A methionine, seated beside an isoleucine in a helix, was the most distinctive residue of the site on this target, an HPr domain-containing protein from Robinsoniella. The binder was an antibody Fv, edited step by step, with each variant compared against the baseline, the best design up to that point. Every structure and every change in binding came from prediction, not from measurement.

Target sequence: MKRFTCTFSSVEDILAFVDRAEKCDYNIDVKYDHVLVDGKSIMGLVSLGIEKTVEIICYSDLAVAETLVPGAIAA

Starting Fv: VH: QVQLQESGPGLVKPSETLSLTCTVSGFSGNNLFISWIRQPPGKGLEWIGYIISAGLAKFHSPLKSRVTISVDTSKNQFSLKLSSVTAADTAVYYCAKVSEEYDPEVGSYRIFDYWGQGTLVTVSS VL: DIQMTQSPSSLSASVGDRVTITCRASENVRKLLAWYQQKQGKAPKLLLYAVNRLEDGVPSRFSGSGSGTDYTLTISSLQPEDFATYFCQHARPSPFTFGQGTKLEIK

Here is the predicted structure of the unmutated complex.
Amino acid sequence: MKRFTCTFSSVEDILAFVDRAEKCDYNIDVKYDHVLVDGKSIMGLVSLGIEKTVEIICYSDLAVAETLVPGAIAA
Amino acid sequence: QVQLQESGPGLVKPSETLSLTCTVSGFSGNNLFISWIRQPPGKGLEWIGYIISAGLAKFHSPLKSRVTISVDTSKNQFSLKLSSVTAADTAVYYCAKVSEEYDPEVGSYRIFDYWGQGTLVTVSS
Amino acid sequence: DIQMTQSPSSLSASVGDRVTITCRASENVRKLLAWYQQKQGKAPKLLLYAVNRLEDGVPSRFSGSGSGTDYTLTISSLQPEDFATYFCQHARPSPFTFGQGTKLEIK
């Protein structure tokens, strides 16, 4: 399991994230506050919103943060 | 019950812009996810693009330079514009609702659960 | 883009026949595959998704199978209302692509 944080600055950032997440073999959750959404769900991440620092949870020890968010800082 | 209806001119001259509207009824939320799909006569289905209610669209790369998809959320109306049309753009045009489904092993994915009747657009001088 | 190739392109069959239609993806689609039925002059209708899950109102004579790149649609006992064109679709990622279609005609 790998975890890191990021901020989606726009809906364009969400769509780009989903495009990358869809290609990952492992499941991905995105957490904000008490809420978990599927990282491969366009509508789920749009409903979560932008300009919030979220935690990306990758259910693989082989996950690399740059695969999903270029320039990401691993948590 | 969700219903989709395409409308627009059935005949468009070459080099002009094809313009269609999809009106969605039977949906009371504000989170619609709509695709445009076309079918040349006697041929298969080609995905053109989608739009989400936030107004952000994604397009199939070969058409990207000619396609605009937009939404009027107050009317649940979605528009397709295709510029610089040729005879190759003659097709039945559909709008379809995108359903985001979930699989426990692989996560979320997308299918087209409701389709409009389709409207034939002929590109001819 | 993922290419979806259907075979056969068309076939003729009689009422009561078992029919199998194949869909091959250019890369692994991880069972995220849907099937649509299109009767002449009508819009496509969703039949199956996630390989073998039937949409509401679809008769149990329709079934799906497959994994990886190779998928099949089977109609166990063909009925008169089943003469149509059938399309497969990969359900992730975008861009979404369809097979070229399989036209099922009465013999």

Numbering runs sequentially along each chain. Antibody residues are marked heavy or light, and residues with neither label belong to the target. The methionine, M43, formed a hydrophobic patch with I42, preceded by K40 and S41. Another helix presented V11, E12, L15, D19 and E22, while D25 lay in a loop and D38 in a strand.

The first step, light P93S in CDR-L3, was predicted to be neutral. The proline had packed against E22, and the serine kept that contact while also reaching K23. The rigid ring seemed dispensable, but the extra contact brought no evident gain, and the baseline stood.

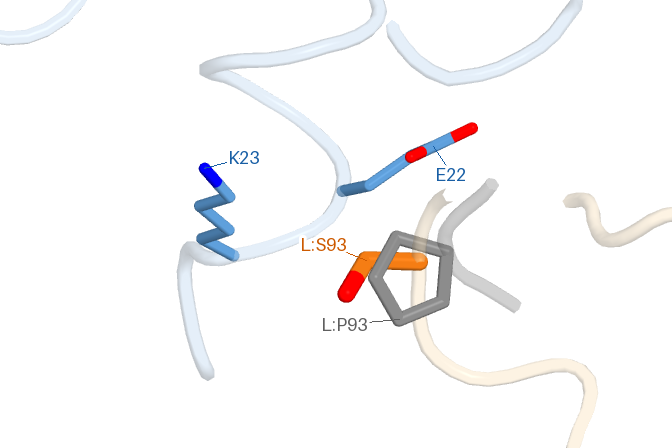
Light P93S beside E22 and K23, with the old side chain in gray, the new one in orange and target residues in blue. Here and below, any dashes link polar atoms that lie close in one sampled model; the text goes by what most predictions agree on, which may be fewer bonds.

Next came light S94V, which left predicted affinity about where it was. Serine and valine alike only grazed D19 and E22. A small hydrophobic group presumably had little to gain at the fringe of these acidic side chains, and the edit was set aside.

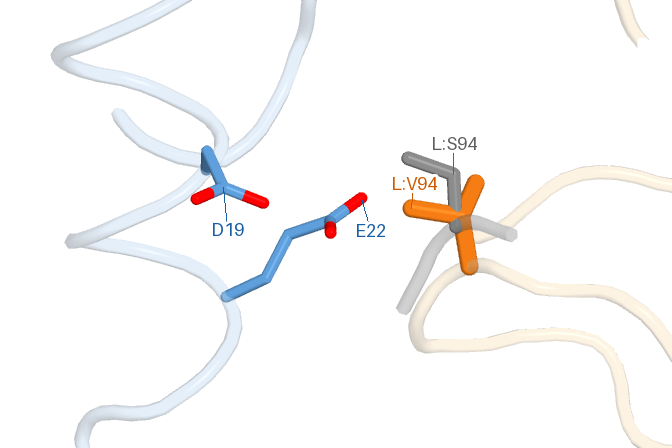
Light S94V near D19 and E22.

With heavy F33S, in CDR-H1, predicted affinity fell sharply. The phenylalanine had lain against I42 and M43, whereas the serine made no lasting contact. Hydrogen bonds to the target backbone also disappeared, from heavy E100 to M43, heavy R110 to K40 and light R30 to D25. A small polar side chain probably left the hydrophobic patch uncovered and loosened the surrounding fit. The phenylalanine stayed.

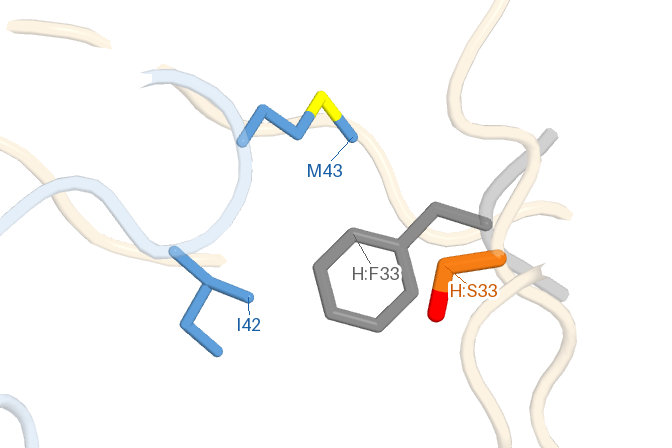
Heavy F33S with I42 and M43.

Heavy G107R, in CDR-H3, was predicted to be harmless. Where the glycine had merely brushed N27 and D38, the arginine packed against both, formed salt bridges with D29 and D38, and hydrogen-bonded to the backbone of I28. Meanwhile heavy S108 lost its packing on K40, and light R30 its bond to the D25 backbone. Those losses, or the cost of stripping water from charged groups, may have offset the new contacts. The baseline was unchanged.

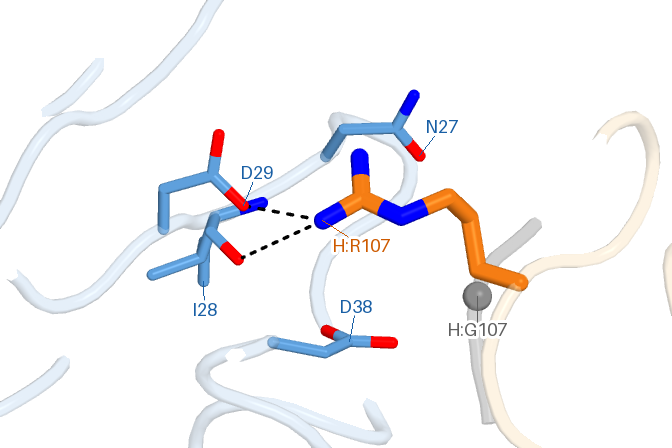
Heavy G107R with N27, I28, D29 and D38.

The following step combined light R30L and light S94R, and predicted affinity fell. In CDR-L1, the arginine had formed a salt bridge with D25 and hydrogen bonds to the backbone of C24 and D25, although it sat close to the like charge of K40. The leucine could offer none of these bonds and scarcely reached D25, while light R94 found no stable partner. The lost polar contacts were a plausible cause, though the edits were not separated. Neither was kept.

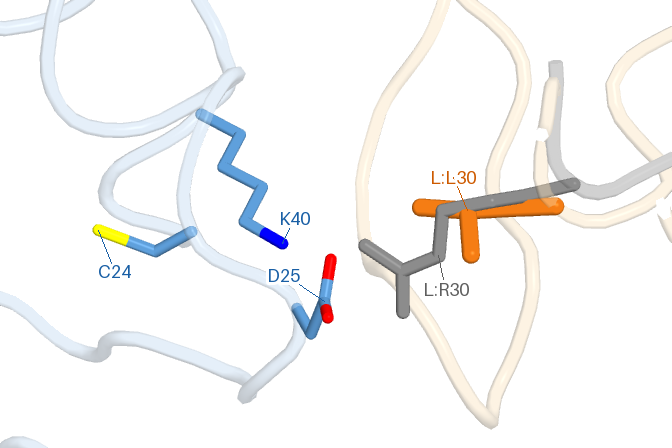
Light R30L near C24, D25 and K40.

Heavy E100W, in CDR-H3, was predicted to be strongly deleterious. The glutamate had packed against S41, I42 and M43, hydrogen-bonding to S41 and to the backbone of the other two. Such an arrangement suits a carboxylate, which can accept bonds from the free backbone NH groups at the start of a helix. Tryptophan is much bulkier and cannot do this. The variant could not be reliably placed on the target and was dropped.

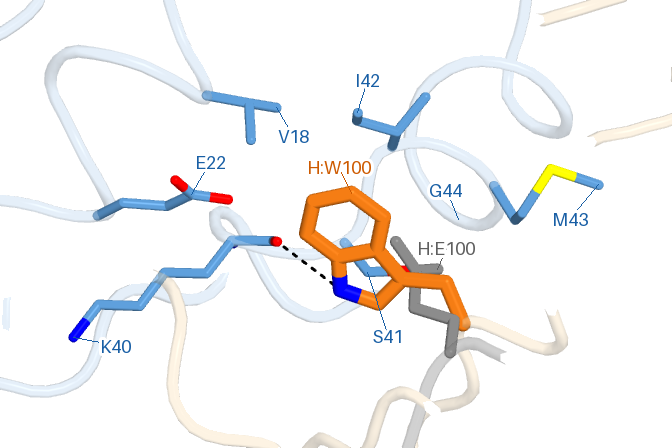
Heavy E100W with the target segment from K40 to G44.

When heavy E100Q was paired with heavy S108Y, predicted affinity dropped steeply. Glutamine preserves the shape of glutamate but lacks its charge. Tyrosine replaced a small serine that had hydrogen-bonded to D38 through both backbone and side chain and had packed against K40 and S41. No trustworthy model of the complex emerged, so neither edit could be singled out, and both were discarded.

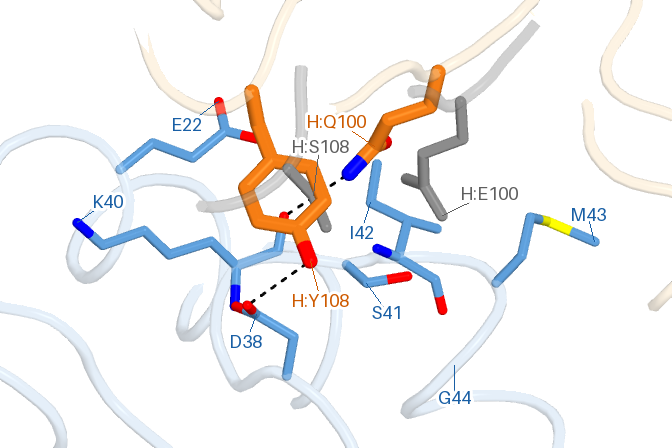
Heavy E100Q and heavy S108Y with D38, K40, S41, I42 and M43.

Heavy V106Y, also in CDR-H3, was predicted to be neutral. The valine had bonded to K40 through its backbone, an interaction that need not depend on the side chain. The tyrosine preserved it, packed against E22 and K40, and added a hydrogen bond to the E22 backbone. There was evidently room for a ring, but the added contacts did not translate into a gain, and the valine remained.

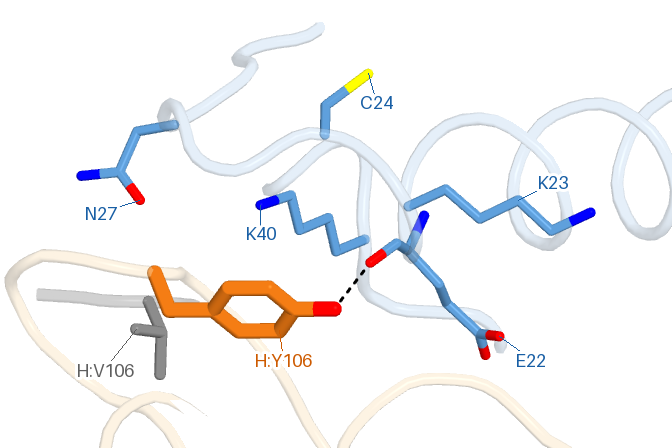
Heavy V106Y beside E22 and K40.

Heavy Y50F, heavy R110K and light S94R were then made together and were predicted to be harmful. In CDR-H2, the phenylalanine packed against I42, which the tyrosine had only skimmed. In CDR-H3, the lysine kept the arginine's salt bridge with E22 and its packing on I42 but lost the hydrogen bond to the K40 backbone. Light R94 gained a salt bridge with D19, while light R30 lost its bond to the D25 backbone. This mixture of gains and losses pointed to no single cause, and the set was rejected.

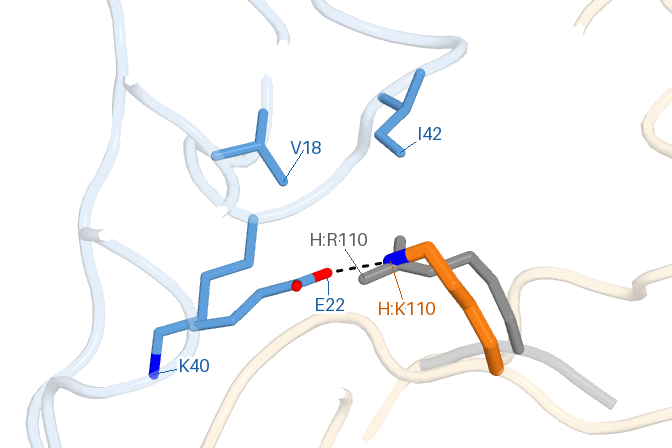
Heavy R110K with V18, E22, K40 and I42.

Heavy L56A, in CDR-H2, raised predicted affinity. The alanine still packed against V11, E12 and L15, as the leucine had. Nearby, heavy Y50 now packed against L15 and heavy I52 against I42, although heavy S108 lost contact with K40 and light R30 its bond to the D25 backbone. The smaller side chain may have let the loop settle more snugly against the helix. This variant became the baseline.

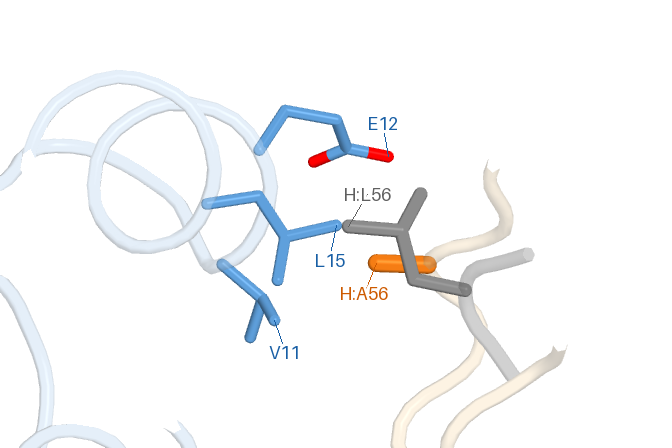
Heavy L56A against V11, E12 and L15.

On that baseline, heavy F33I together with light P93S was predicted to be beneficial. The isoleucine covered I42 and M43 as the phenylalanine had, and the serine again touched E22 and K23. CDR-H3 gained backbone hydrogen bonds from heavy P104 to N27 and heavy V106 to K40, and heavy S108 packed against K40 once more. Since light P93S had been neutral alone, the compact, still hydrophobic isoleucine was the likelier contributor, though it was not tested by itself. Both edits were carried forward.

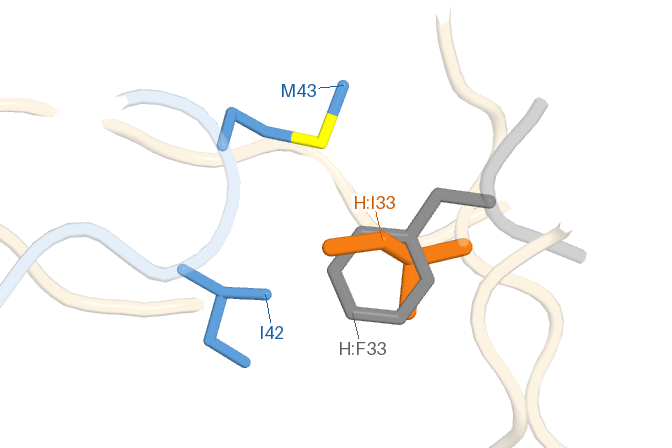
Heavy F33I against I42 and M43.

The next step made the reversions heavy I33F and heavy A56L along with heavy S108R, and predicted affinity fell a long way. The restored residues touched the same partners as before. The arginine traded the serine's hydrogen bonds to D38 for a salt bridge, and the backbone bonds of heavy P104 and heavy V106 vanished. Undoing earlier edits probably cost something, so the arginine's share could not be judged. The baseline held.

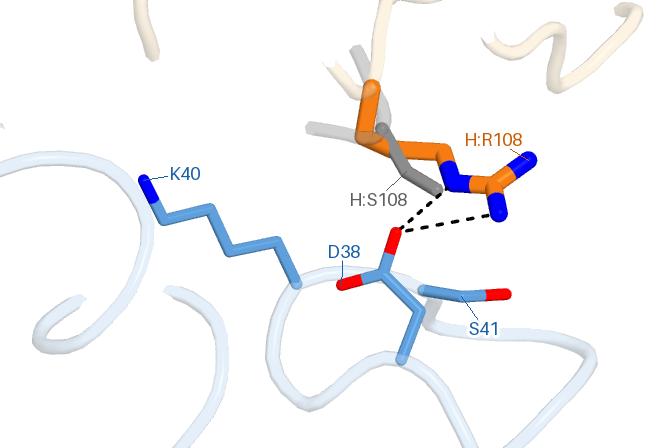
Heavy S108R with D38, K40 and S41.

Heavy S108M, made alone, was predicted to be harmless. The methionine packed against D38, K40 and S41 but gave up the hydrogen bonds to D38, and the backbone bonds of heavy P104 and heavy V106 were again lost. Heavy E100 gained packing on I42. Nonpolar contact apparently could stand in for these bonds without improving on them, and the serine was retained.

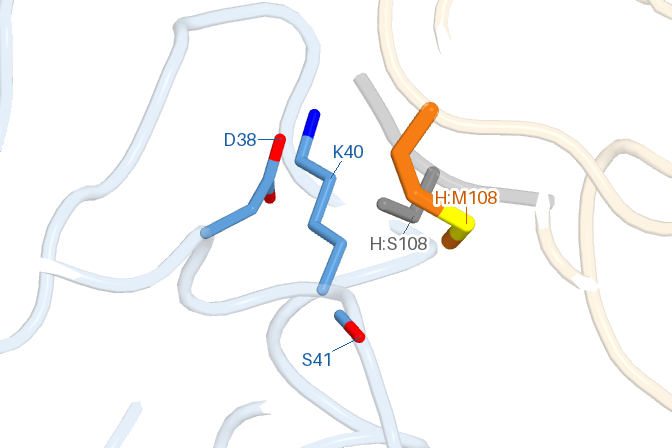
Heavy S108M with D38, K40 and S41.

Heavy I33V with heavy E100Q was predicted to be very harmful. The shorter valine touched M43 but no longer I42. The glutamine merely rested against S41, having lost the glutamate's hydrogen bonds to S41 and to the backbone of I42 and M43. Backbone bonds from heavy P104, heavy V106 and heavy S108 went as well. The pattern suggested that a neutral amide could not replace the carboxylate, although thinner hydrophobic cover may have contributed. Neither edit was adopted.

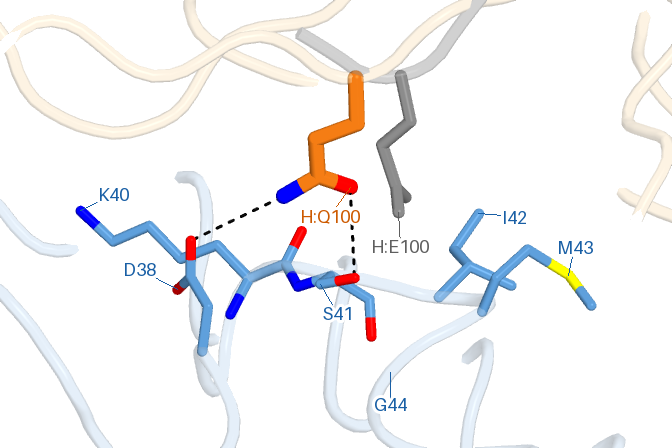
Heavy E100Q with S41, I42 and M43.

Predicted affinity rose with the combination of heavy R110K, light V29I and light E55Q. As before, the lysine held the salt bridge with E22 and the packing on I42 while giving up the bond to the K40 backbone, and heavy E100 added packing on I42. Neither light position, in CDR-L1 and CDR-L2, made lasting contact with the target before or after. The contacts did not explain the gain, and heavy R110K had also belonged to a harmful set, so it could not claim the credit. All three edits entered the baseline.

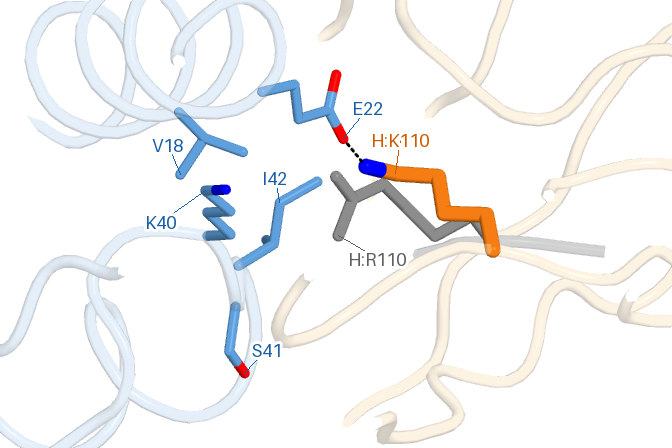
Heavy R110K with E22, K40 and I42.

Light F96P, in CDR-L3, made no appreciable difference to predicted affinity. The phenylalanine had only grazed E22, and the proline stood clear of the target. Light S93 lost its packing on E22 and K23, while the backbone of light S94 gained a hydrogen bond to E22. The loop seemed to exchange one modest contact for another, and the edit was not kept.

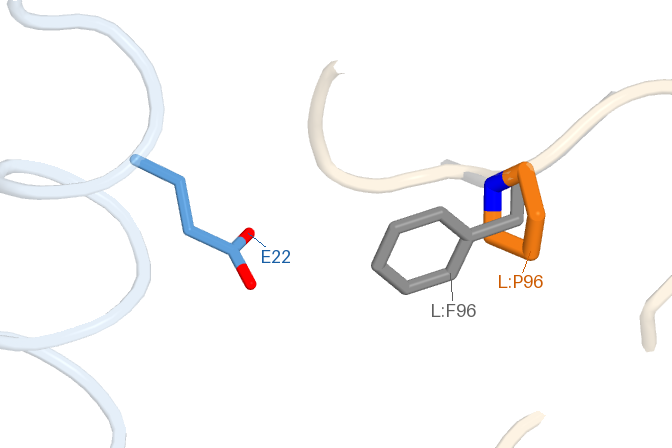
Light F96P near E22.

Heavy I52R and light S93A, introduced together, were predicted to be severely deleterious. The isoleucine had packed against V11 and I42, and the serine against E22 and K23. The variant gave no dependable bound arrangement, so its contacts could not be read. Forcing a long, charged side chain between hydrophobic residues was the more plausible cause, especially as light position 93 had accepted both proline and serine. The baseline was left as it was.

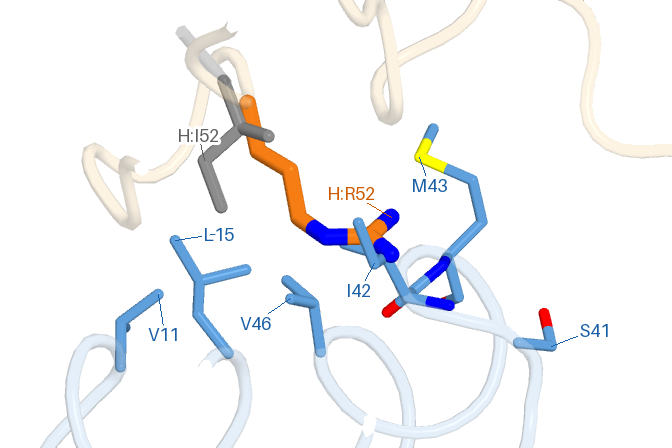
Heavy I52R, laid onto the earlier design's pose, with V11, L15, I42 and M43.

Heavy L32M, heavy K58R and heavy E100I together lowered predicted affinity greatly. In CDR-H1, the methionine lost the leucine's faint contact with M43. In CDR-H2, the arginine kept the lysine's salt bridge with D19 and added packing on L15 and A16. Heavy I100, however, made none of the glutamate's contacts, and heavy I33 slipped off I42. Loss of the carboxylate was the likeliest explanation, in keeping with every other variant that replaced it. These edits were dropped.

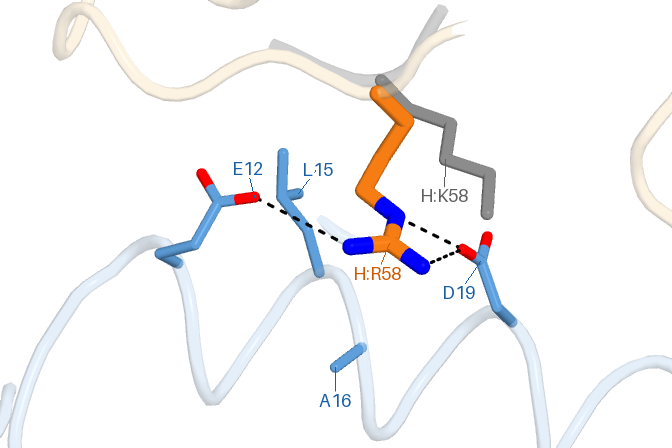
Heavy K58R with E12, L15, A16 and D19.

The best design overall therefore carried heavy F33I, L56A and R110K, with light V29I, E55Q and P93S. Its predicted affinity was far above that of the starting Fv, and its interface was modelled with confidence.

Final Fv: VH: QVQLQESGPGLVKPSETLSLTCTVSGFSGNNLIISWIRQPPGKGLEWIGYIISAGAAKFHSPLKSRVTISVDTSKNQFSLKLSSVTAADTAVYYCAKVSEEYDPEVGSYKIFDYWGQGTLVTVSS VL: DIQMTQSPSSLSASVGDRVTITCRASENIRKLLAWYQQKQGKAPKLLLYAVNRLQDGVPSRFSGSGSGTDYTLTISSLQPEDFATYFCQHARSSPFTFGQGTKLEIK

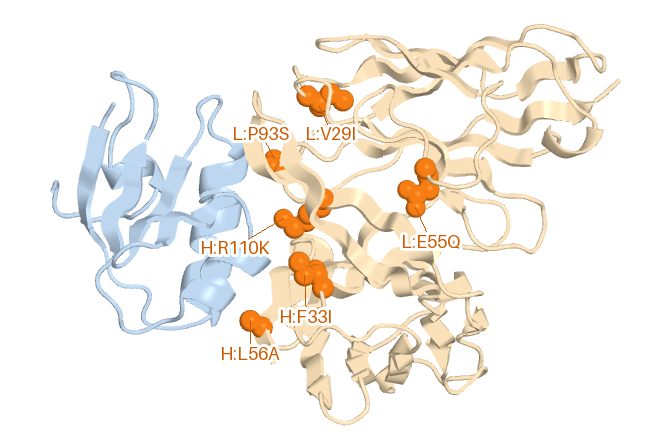
The final complex, with the target in pale blue, the binder in pale orange and the side chains that differ from the start as orange spheres.

Taken together, the predictions favored a binder built around S41, I42 and M43, with a glutamate at heavy 100 to bond to the serine and the adjoining backbone. They favored hydrophobic cover for I42 and M43 from heavy 33, where the best design had isoleucine, another isoleucine at heavy 52 spanning V11 and I42, and a small alanine at heavy 56 against V11, E12 and L15. Around this core, the favored designs kept positive residues at heavy 58, heavy 110 and light 30, facing D19, E22 and D25. Heavy 106, 107 and 108 and light 93 and 96 each tolerated a quite different side chain, and extra contacts at the rim did not by themselves improve predicted affinity. The predictions argued most strongly against replacing heavy E100 or putting a small polar residue at heavy 33. Less directly, because these edits came with others, they argued against arginine at heavy 52 or light 94 and against removing the arginine at light 30.